# Editing an antibody against a winged helix-turn-helix regulator

The target is a winged helix-turn-helix transcriptional regulator from the Terrabacteria group.

Target sequence, possibly a single domain (residues written without a prefix): MDPDRASDGWSVLADATRRAIVARLAEGPQAVGQLAAELPVSRSAVSQHLKILKDAGLVSEHAVGTRRIYRLNPTAVAALRDQLDTFWQRAMALYAS

Starting antibody Fv (heavy chain H: and light chain L:, each numbered sequentially): VH: EVQLVQSGAELKKPGESLKISCKASGYSSSPYILVWVRQMPGEGLEWMGSILTSESASRYSLSFEGRVTFSVDKSTTTAYLQWSSLKVSDSAIYYCARLEPTFFGFFTLDPWGQGTLVTVSS VL: DIVMTQSPSSLSASVGDRVTITCRASQSISDSLNWYQQKPGKAPKVLIYAALILQSGIPSRFSGSGSGSHFTLTISSLQPEDFATYYCQEGGLLGATTFGQGTKVEIK

Computed backbone of the complex, before any changes:
């Protein structure tokens, strides 16, 4: 993910369901059915969220037989993590003042 | 992996001082926020306050301010919870826990120490 | 200050039952809600954070829902190891401070 596009990633992650999907994909690649079995939303809703995440560059898909498997985009995740680390350092500094 | 190991159980009399410890292992060089939690017998979890380990800067809940002191020895990666004069009502289990930021900027308490039982009786 | 109120305070259930515990915040906390499990004689452990997200290693029979000021923890099929006390907690930036009073889940 382009660093200038990192704000798009955080805006997409304002949705609680998309955060839950990303947290699951952090444990490994998954199909839509696996994600839907573990979330309180329909398979159709999971597919719509995955499209939003893919369009934002946070996930990618690839075919394994007849199934589409989704995984996190490691470059995009690293860019978001770097921004969070900066915010955390600032929060700790304010805590100390 | 961070682990928090707390000092052993204490049996004390009212009016005595006490200092219990919480030692971090596996993550000793980076600053973090440590949280102290009290659990009185048969009761729920109470946030007592927190300390930023790099600066020894503390926040206390209103219920505990002036009644306890938090401190850190950076050379041993050990945090302390301290009373100058114990009361019977201080009898409880005391936990330390690390305040952990998640990837999304939310916070949890993870890991927890095993707890230190403090019994104050005449 | 934010007050976290759990309901019920205790419940009795059988293995295989669906269990639902609610947590109400006195004001909106958005999605900043954690769930912890505590077994007798043990430290609490995090089950769910950010209202919906299952902590790594926690079985998928646990799920969270809700936003704002009303939240629910659900155990879809209660197992023997799930008899414990459950706590919600406000998990905001200021240090994850306020716990609910707890809900004890007991064997029927």
């Amino acid at each position: 993910m382009d660093p200038d596009r990192a704000s798009d990633g955080w805006s997409v992650l304002a949705d609680a369901t998309r955060r839950a999907i990303v947290a699951r994909l952090a444990e490994g690649p998954q199909a839509v059915g696996q994600l839907a079995a573990e979330l309180p939303v329909s398979r159709s809703a999971v597919s719509q969220h995955l499209k939003i995440l893919k369009d934002a560059g946070l996930v990618s898909e690839h075919a394994v037989g007849t199934r589409r498997i989704y995984r996190l985009n490691p470059t995009a995740v690293a860019a978001l993590r770097d921004q969070l680390d900066t915010f955390w350092q600032r929060a700790m500094a304010l805590y100390a003042s | 992996e961070v682990q928090l190991v707390q000092s052993g159980a204490e049996l004390k009399k009212p009016g005595e001082s006490l200092k219990i410890s919480c030692k971090a292992s596996g993550y000793s060089s980076s600053p973090y926020i440590l949280v102290w939690v009290r659990q009185m017998p048969g009761e729920g979890l109470e946030w007592m306050g927190s300390i930023l380990t790099s600066e020894s800067a503390s926040r206390y809940s209103l219920s505990f301010e002036g009644r306890v002191t938090f401190s850190v020895d950076k050379s041993t990666t050990t945090a302390y919870l301290q009373w100058s004069s114990l009361k019977v009502s201080d009898s409880a289990i005391y936990y330390c826990a690390r305040l952990e930021p998640t990837f999304f900027g939310f916070f949890t308490l993870d890991p927890w120490g095993q707890g230190t039982l403090v019994t104050v009786s005449s | 200050d934010i007050v976290m109120t759990q309901s019920p305070s205790s419940l009795s259930a059988s293995v295989g039952d669906r269990v639902t515990i609610t947590c109400r915040a006195s004001q909106s906390i958005s999605d900043s809600l954690n769930w912890y499990q505590q077994k007798p004689g043990k430290a609490p452990k995090v089950l769910i954070y950010a209202a919906l997200i299952l902590q790594s290693g926690i079985p998928s029979r646990f799920s969270g829902s809700g936003s704002g000021s009303h939240f629910t923890l659900t155990i879809s099929s209660l197992q023997p190891e799930d008899f414990a006390t459950y706590y919600c907690q406000e998990g905001g930036l200021l240090g994850a401070t306020t716990f609910g009073q707890g809900t004890k889940v007991e064997i029927k």

Every structure and every change in binding described here comes from computation, and none has been confirmed by measurement.

## H:Ser50→Asp and H:Phe106→Met

Is the variant with H:Ser50→Asp and H:Phe106→Met predicted to bind more tightly than the running best, our starting design? No, far less tightly.

H:Ser50 in CDR-H2 hydrogen-bonds to the target's Tyr95, and H:Phe106 in CDR-H3 lies against Arg19. Aspartate brings a charge that may be costly to bury, while methionine gives up the flat ring. The variant cannot be placed reliably on the target, and either edit could be responsible.

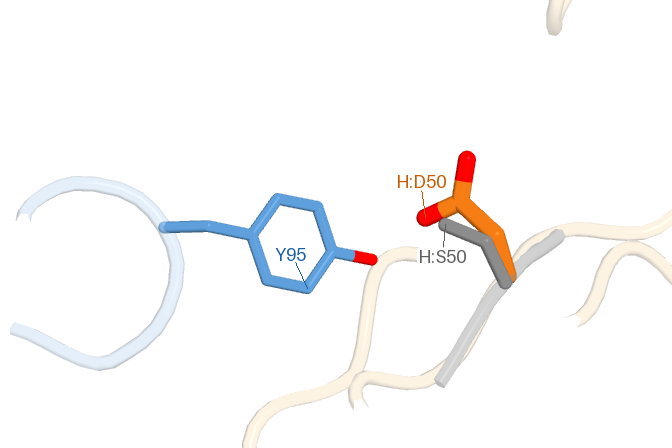
H:Ser50→Asp beside Tyr95, overlaid on the earlier pose, with the old side chain gray, the new one orange and target residues blue. Here and below, any dashes link polar atoms that lie close in one sampled model; the discussion ignores those that don't recur across predictions.

## H:Ser50→Thr, H:Leu52→Pro and H:Phe106→Tyr

If we make H:Ser50→Thr, H:Leu52→Pro and H:Phe106→Tyr, do we lose affinity? Yes, predicted affinity falls sharply.

Threonine keeps the hydroxyl and tyrosine keeps the ring. Proline is more drastic: it constrains the CDR-H2 backbone and replaces a leucine that covers Met92, Tyr95 and Ala96. That makes it a plausible suspect, but no dependable complex emerges to separate the edits.

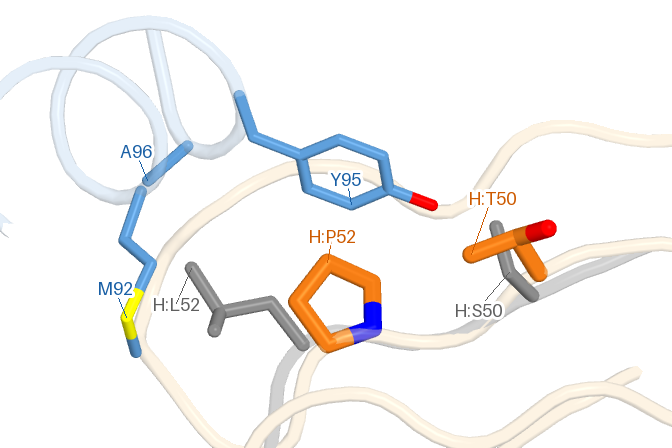
H:Leu52→Pro and H:Ser50→Thr near Met92, Tyr95 and Ala96, overlaid on the earlier pose.

## H:Ser58→Thr and L:Leu52→Ala

Would H:Ser58→Thr with L:Leu52→Ala tighten or loosen the modelled grip on the target? Loosen it, greatly.

H:Ser58 only grazes Tyr95, whereas L:Leu52 in CDR-L2 rests on Ala16. Threonine adds a methyl group at a marginal contact, and alanine removes most of a nonpolar side chain at a firmer one. Where this variant would sit is uncertain.

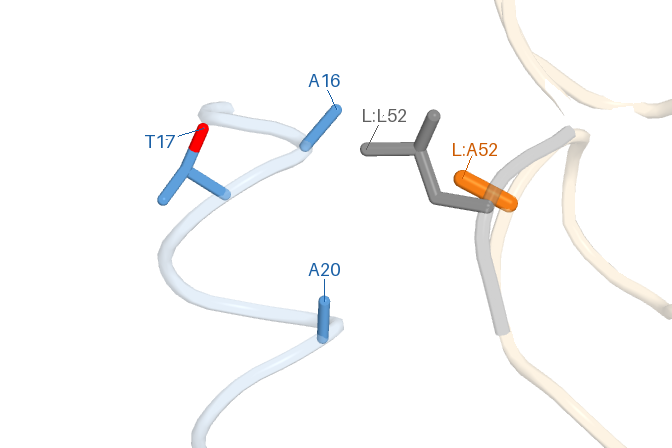
L:Leu52→Ala near Ala16, Thr17 and Ala20.

## H:Leu52→Phe and L:Asp31→Phe

With H:Leu52→Phe and L:Asp31→Phe, is the binder expected to become less sticky toward the target? Yes, much less sticky.

L:Asp31 in CDR-L1 forms a salt bridge with Arg19, which phenylalanine cannot do. At H:52, a rigid ring may crowd Met92, Tyr95 and Ala96. Either change could explain why the model finds no convincing fit.

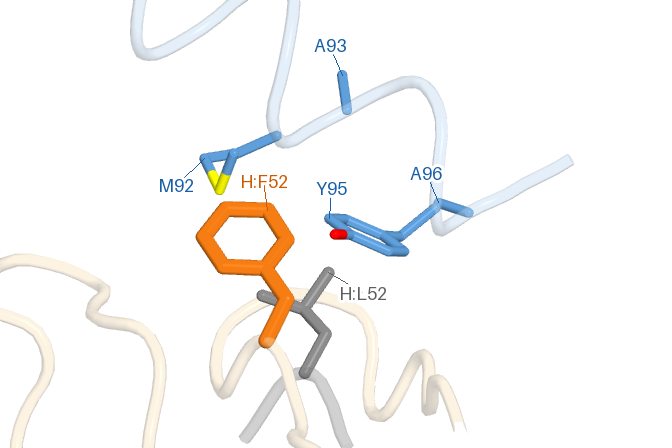
H:Leu52→Phe near Met92, Ala93, Tyr95 and Ala96.

## L:Leu52→Ala

What does L:Leu52→Ala alone do to predicted binding? It weakens it severely.

The binding mode again becomes uncertain, so this edit suffices to account for the earlier loss alongside H:Ser58→Thr. The target's Ala16 offers just a methyl group, and the binder probably has to supply the nonpolar bulk that reaches it.

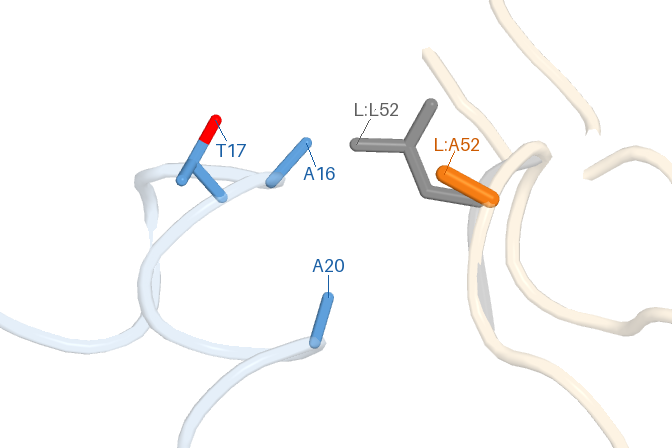
L:Leu52→Ala near Ala16, Thr17 and Ala20, overlaid on the earlier pose.

## H:Thr102→Phe and H:Phe107→Leu

Does the variant with H:Thr102→Phe and H:Phe107→Leu bind more tightly than the running best? No, far less tightly, the model predicts.

Both positions lie in CDR-H3, where H:Thr102 brushes Leu84 and H:Phe107 leans on Trp88. Adding a ring at one and removing it from the other might reshape the loop, but without a trustworthy structure we cannot say which matters.

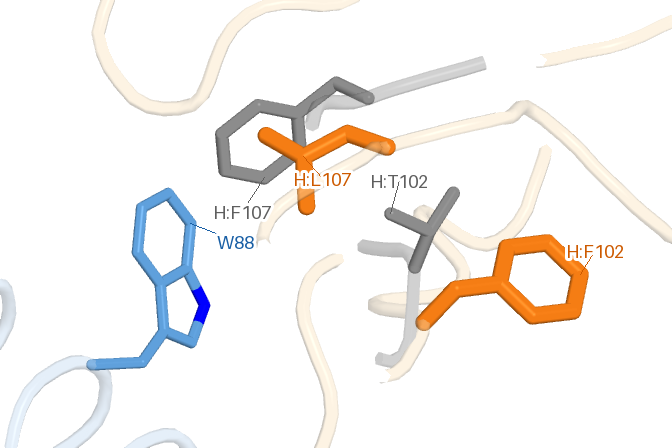
H:Phe107→Leu and H:Thr102→Phe with Trp88.

## H:Tyr32→Met and H:Ala57→Phe

Do H:Tyr32→Met and H:Ala57→Phe cost us affinity? Yes, a great deal of it is predicted to go.

H:Tyr32 in CDR-H1 only skims Met92, and H:Ala57 in CDR-H2 lightly meets Tyr95 and Ala96. Such faint contacts do not explain so large a loss, and the new complex is unresolved. The added ring may lack room, or the tyrosine may support its own loop.

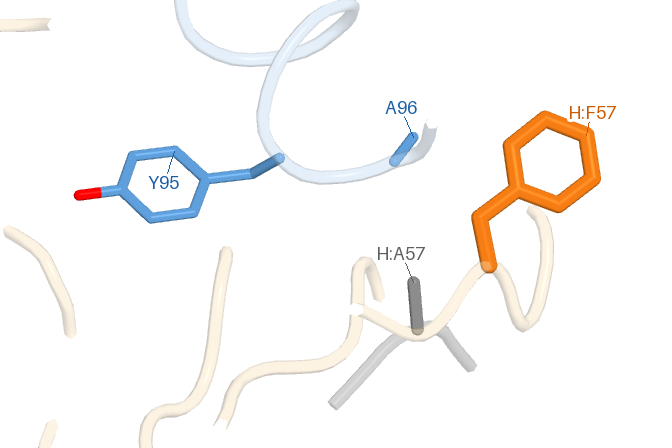
H:Ala57→Phe beside Tyr95 and Ala96.

## L:Ile53→Ser

Is L:Ile53→Ser expected to tighten or loosen the grip? Loosen it, though less drastically than the preceding edits.

L:Ile53 in CDR-L2 lies across Arg19, Ala20 and Ala23. The alanines and the arginine's hydrocarbon stem make a largely nonpolar surface, which a small, polar serine probably covers poorly. The variant's placement is too uncertain to confirm this.

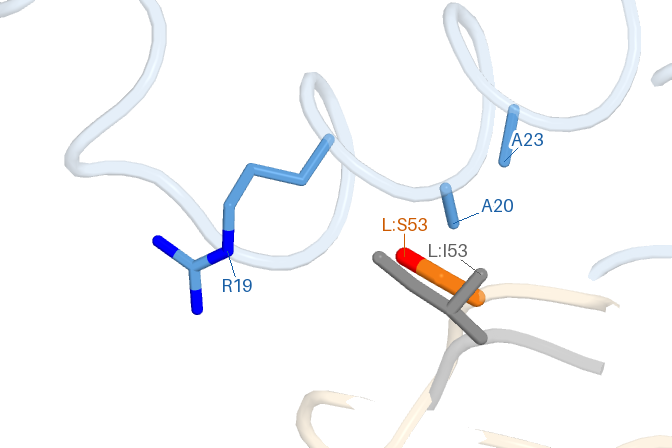
L:Ile53→Ser near Arg19, Ala20 and Ala23.

## H:Ile33→Leu and L:Asp31→Asn

Do H:Ile33→Leu and L:Asp31→Asn make the binder less sticky? Yes, far less sticky in the prediction.

H:Ile33 in CDR-H1 presses on Tyr95, and leucine is its equally nonpolar isomer. Asparagine resembles L:Asp31 in shape but lacks the charge needed for a salt bridge to Arg19. The model settles on no reliable arrangement for the pair.

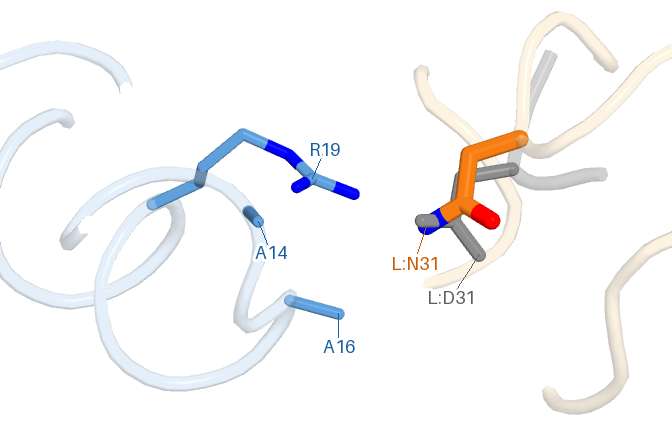
L:Asp31→Asn near Ala14, Ala16 and Arg19.

## H:Ile33→Leu

What does H:Ile33→Leu do to binding by itself? Nothing notable; predicted binding holds about steady.

Leucine sits against Tyr95 as isoleucine does, so either shape seems acceptable. This points to L:Asp31→Asn, and probably its missing charge, as the trouble in the previous variant. With no clear gain, the starting design remains the running best.

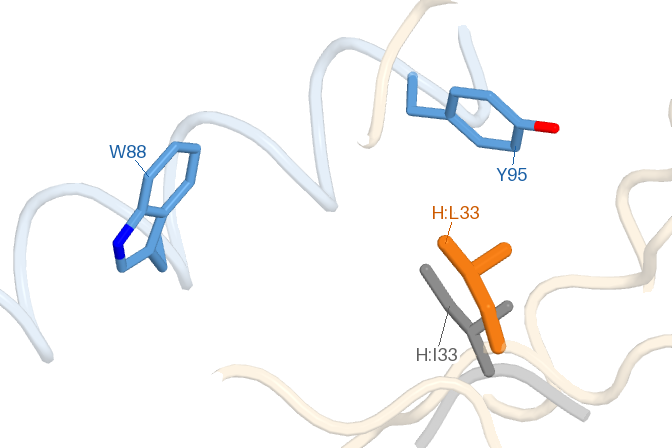
H:Ile33→Leu near Trp88 and Tyr95.

## H:Ser50→Gly, L:Asp31→Glu and L:Ser56→Ala

Is the variant with H:Ser50→Gly, L:Asp31→Glu and L:Ser56→Ala computed to bind more tightly than the running best? No, much less tightly.

Glycine removes the hydroxyl that bonds to Tyr95. Glutamate keeps the charge facing Arg19 but carries it farther out, and alanine alters a glancing CDR-L2 contact with Glu27. No clear binding mode remains. Keeping the charge at L:31 does not rescue this combination, though we cannot blame glutamate itself.

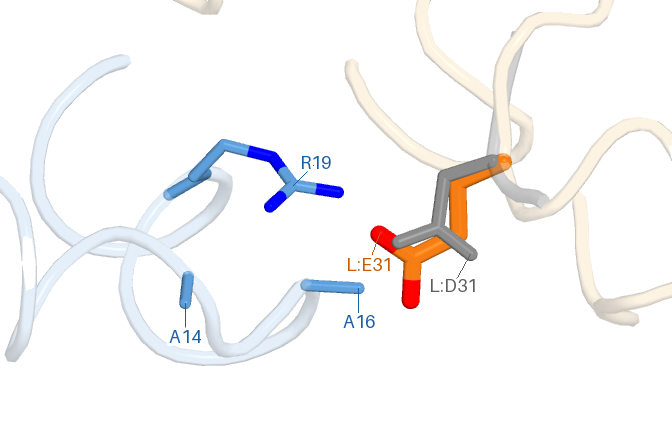
L:Asp31→Glu near Ala14, Ala16 and Arg19, overlaid on the earlier pose.

## H:Arg59→Gly

If we make H:Arg59→Gly, do we lose affinity? Yes, the expected loss is large.

H:Arg59 in CDR-H2 lays its long side chain against Tyr95. Glycine removes that wall and makes the backbone more flexible, and the model no longer positions the antibody with any assurance. Tyr95 appears to need this support, although a looser loop may also contribute.

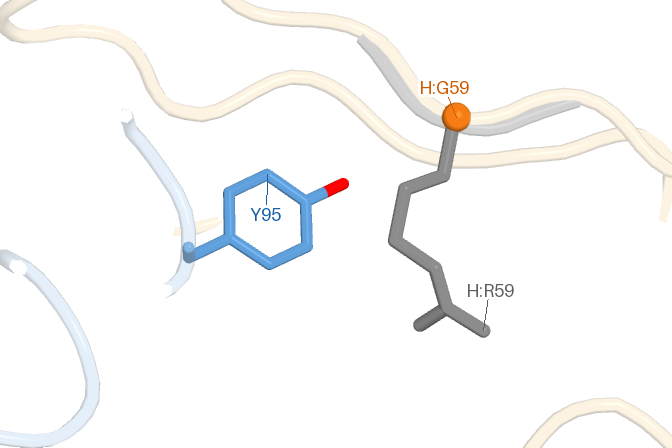
H:Arg59→Gly beside Tyr95, overlaid on the earlier pose.

## H:Ser50→Thr, H:Phe103→Trp and H:Phe106→Gln

Would H:Ser50→Thr, H:Phe103→Trp and H:Phe106→Gln tighten or loosen the predicted grip? Loosen it, by a wide margin.

H:Phe103 in CDR-H3 nestles against Val77, Leu80 and Arg81, where tryptophan may be too large. Glutamine replaces the ring on Arg19 with a polar amide, and threonine adds bulk beside Tyr95. The resulting complex is too doubtful to single out a cause.

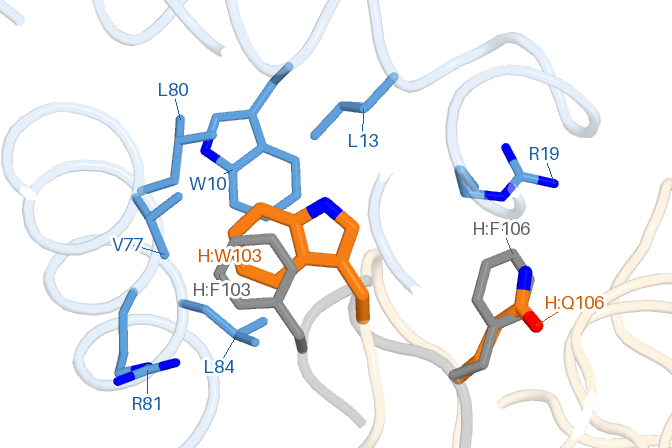
H:Phe103→Trp and H:Phe106→Gln among residues including Arg19, Val77, Leu80 and Arg81, overlaid on the earlier pose.

## H:Phe103→Leu, H:Phe104→Leu and H:Gly105→Phe

With H:Phe103→Leu, H:Phe104→Leu and H:Gly105→Phe, does the modelled binder become less sticky? Yes, dramatically so.

H:Phe104 fills a patch formed by Leu13, Arg19, Val22 and Ala23, while H:Phe103 covers the patch around Leu80. Leucines stay nonpolar but offer less surface. H:Gly105, which just reaches Leu84, may permit a turn that phenylalanine resists. With no credible fit to inspect, greasiness alone seems insufficient for this loop.

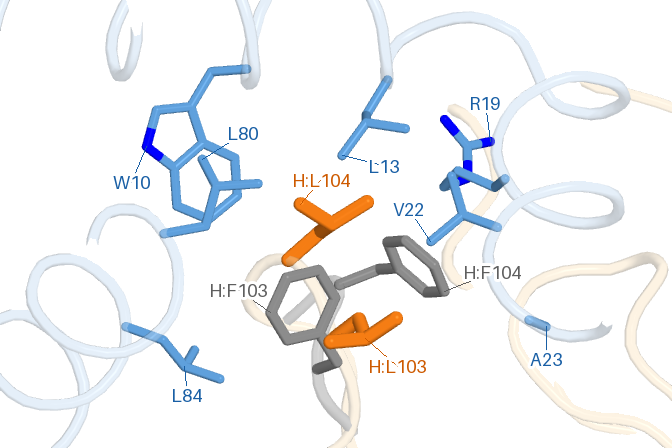
H:Phe104→Leu and H:Phe103→Leu among residues including Leu13, Arg19, Val22, Ala23 and Leu80.

## H:Phe107→Val

What does H:Phe107→Val do to predicted binding? It strengthens it.

Phenylalanine rests on Trp88, whereas valine meets Phe87. Elsewhere, L:Leu93 in CDR-L3 gains Phe87 and Ala91, and H:Phe103 trades Val77 for Leu84. H:Leu52 and H:Glu55 both lose Ala96.

The compact valine probably lets the target's helix settle differently, within reach of the light chain. The earlier leucine here came with H:Thr102→Phe, so we cannot conclude that any smaller residue would do. This variant becomes the running best.

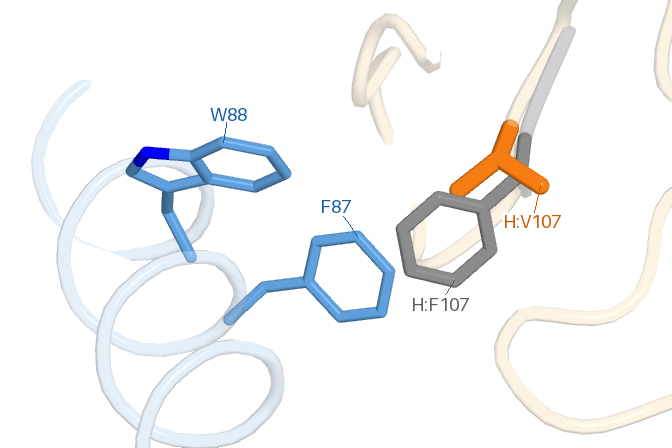
H:Phe107→Val near Phe87 and Trp88.

## H:Ser30→Arg and H:Ile33→Leu

Does adding H:Ser30→Arg and H:Ile33→Leu give tighter binding than the running best? Yes, it is predicted to be tighter.

H:Ser30 in CDR-H1 has no lasting contact, but arginine reaches Asp85 to form a salt bridge and also lies against Trp88. Leucine at H:33 keeps Tyr95 and adds Met92. Nearby, H:Pro31 meets Trp88, H:Ser50 gains a backbone hydrogen bond with Tyr95, and H:Glu55 recovers Ala96. In exchange, H:Phe103 loses Leu84, L:Leu93 loses Ala91, and L:Leu94 leaves the target's Leu94.

Since H:Ile33→Leu was neutral alone, the arginine is the likelier source of the gain, but that comparison predates H:Val107, and the edits may cooperate. Both are carried forward.

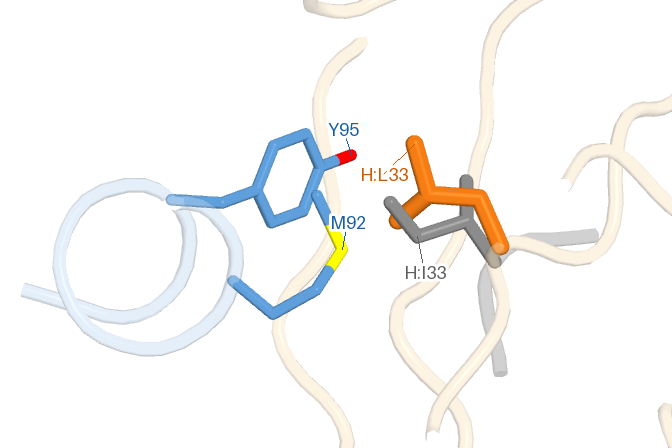
H:Ile33→Leu beside Met92 and Tyr95.

## H:Glu55→Arg, L:Tyr49→His and L:Leu52→Ile

If we now make H:Glu55→Arg, L:Tyr49→His and L:Leu52→Ile, do we lose affinity? No, we are predicted to gain it.

Arginine at H:55 in CDR-H2 touches Ala96 as glutamate does, with no new salt bridge. The framework residue L:Tyr49 grazes Ala23, while histidine makes no persistent contact. Isoleucine at L:52 keeps the bulk on Ala16 that alanine lacked, but gives up leucine's contact with Ala20, which L:Ile53 also loses.

These contacts do not explain the improvement, and no single edit can take the credit. All three join the running best.

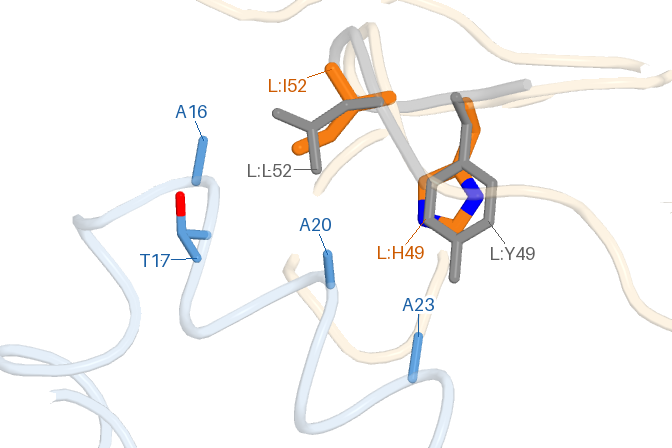
L:Leu52→Ile and L:Tyr49→His near Ala16, Thr17, Ala20 and Ala23.

## The resulting design

The best design overall carries H:Ser30→Arg, H:Ile33→Leu, H:Glu55→Arg, H:Phe107→Val, L:Tyr49→His and L:Leu52→Ile. It is predicted to bind far better than the starting design, with a confidently modelled interface.

Its sequence is: VH: EVQLVQSGAELKKPGESLKISCKASGYSSRPYLLVWVRQMPGEGLEWMGSILTSRSASRYSLSFEGRVTFSVDKSTTTAYLQWSSLKVSDSAIYYCARLEPTFFGFVTLDPWGQGTLVTVSS VL: DIVMTQSPSSLSASVGDRVTITCRASQSISDSLNWYQQKPGKAPKVLIHAAIILQSGIPSRFSGSGSGSHFTLTISSLQPEDFATYYCQEGGLLGATTFGQGTKVEIK

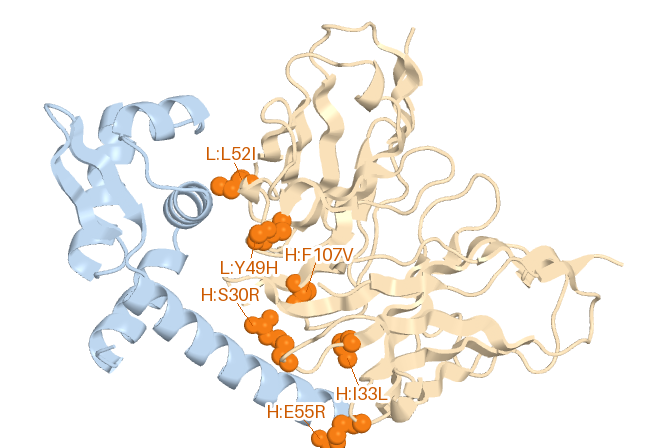
The whole final complex, with the target pale blue, the binder pale orange and side chains that differ from the start as orange spheres.

## What this target wants from a binder

The predictions favor close, mostly nonpolar cover of the helix running from Leu84 to Ala96. Tyr95 is enclosed by H:Leu33, H:Leu52, H:Ala57 and H:Arg59, with hydrogen bonds from the small, polar H:Ser50 and the long H:Arg59. Trp88 is surrounded by H:Pro31, H:Leu99, H:Pro101, L:Leu93 and H:Val107, which returns to it in the final model. At H:107, compact valine is favored over phenylalanine.

The favored designs keep CDR-H3 aromatic elsewhere: H:Phe103 on Val77, Leu80 and Arg81, H:Phe104 on Leu13, Arg19, Val22 and Ala23, and H:Phe106 on Arg19. They also pair opposite charges, L:Asp31 with Arg19 and H:Arg30 with Asp85, and hold branched nonpolar side chains at L:52 and L:53 against Ala16 and Arg19.

The clearest things to avoid are cutting back L:52, L:53 or H:59, each of which lowers predicted binding on its own. Neutralizing L:Asp31 also looks costly. Replacing H:Ser50, H:Leu52 or the phenylalanines at H:103, H:104 and H:106 fares badly too, but those edits appear only in combinations, so the predictions support keeping these residues without showing that each is essential.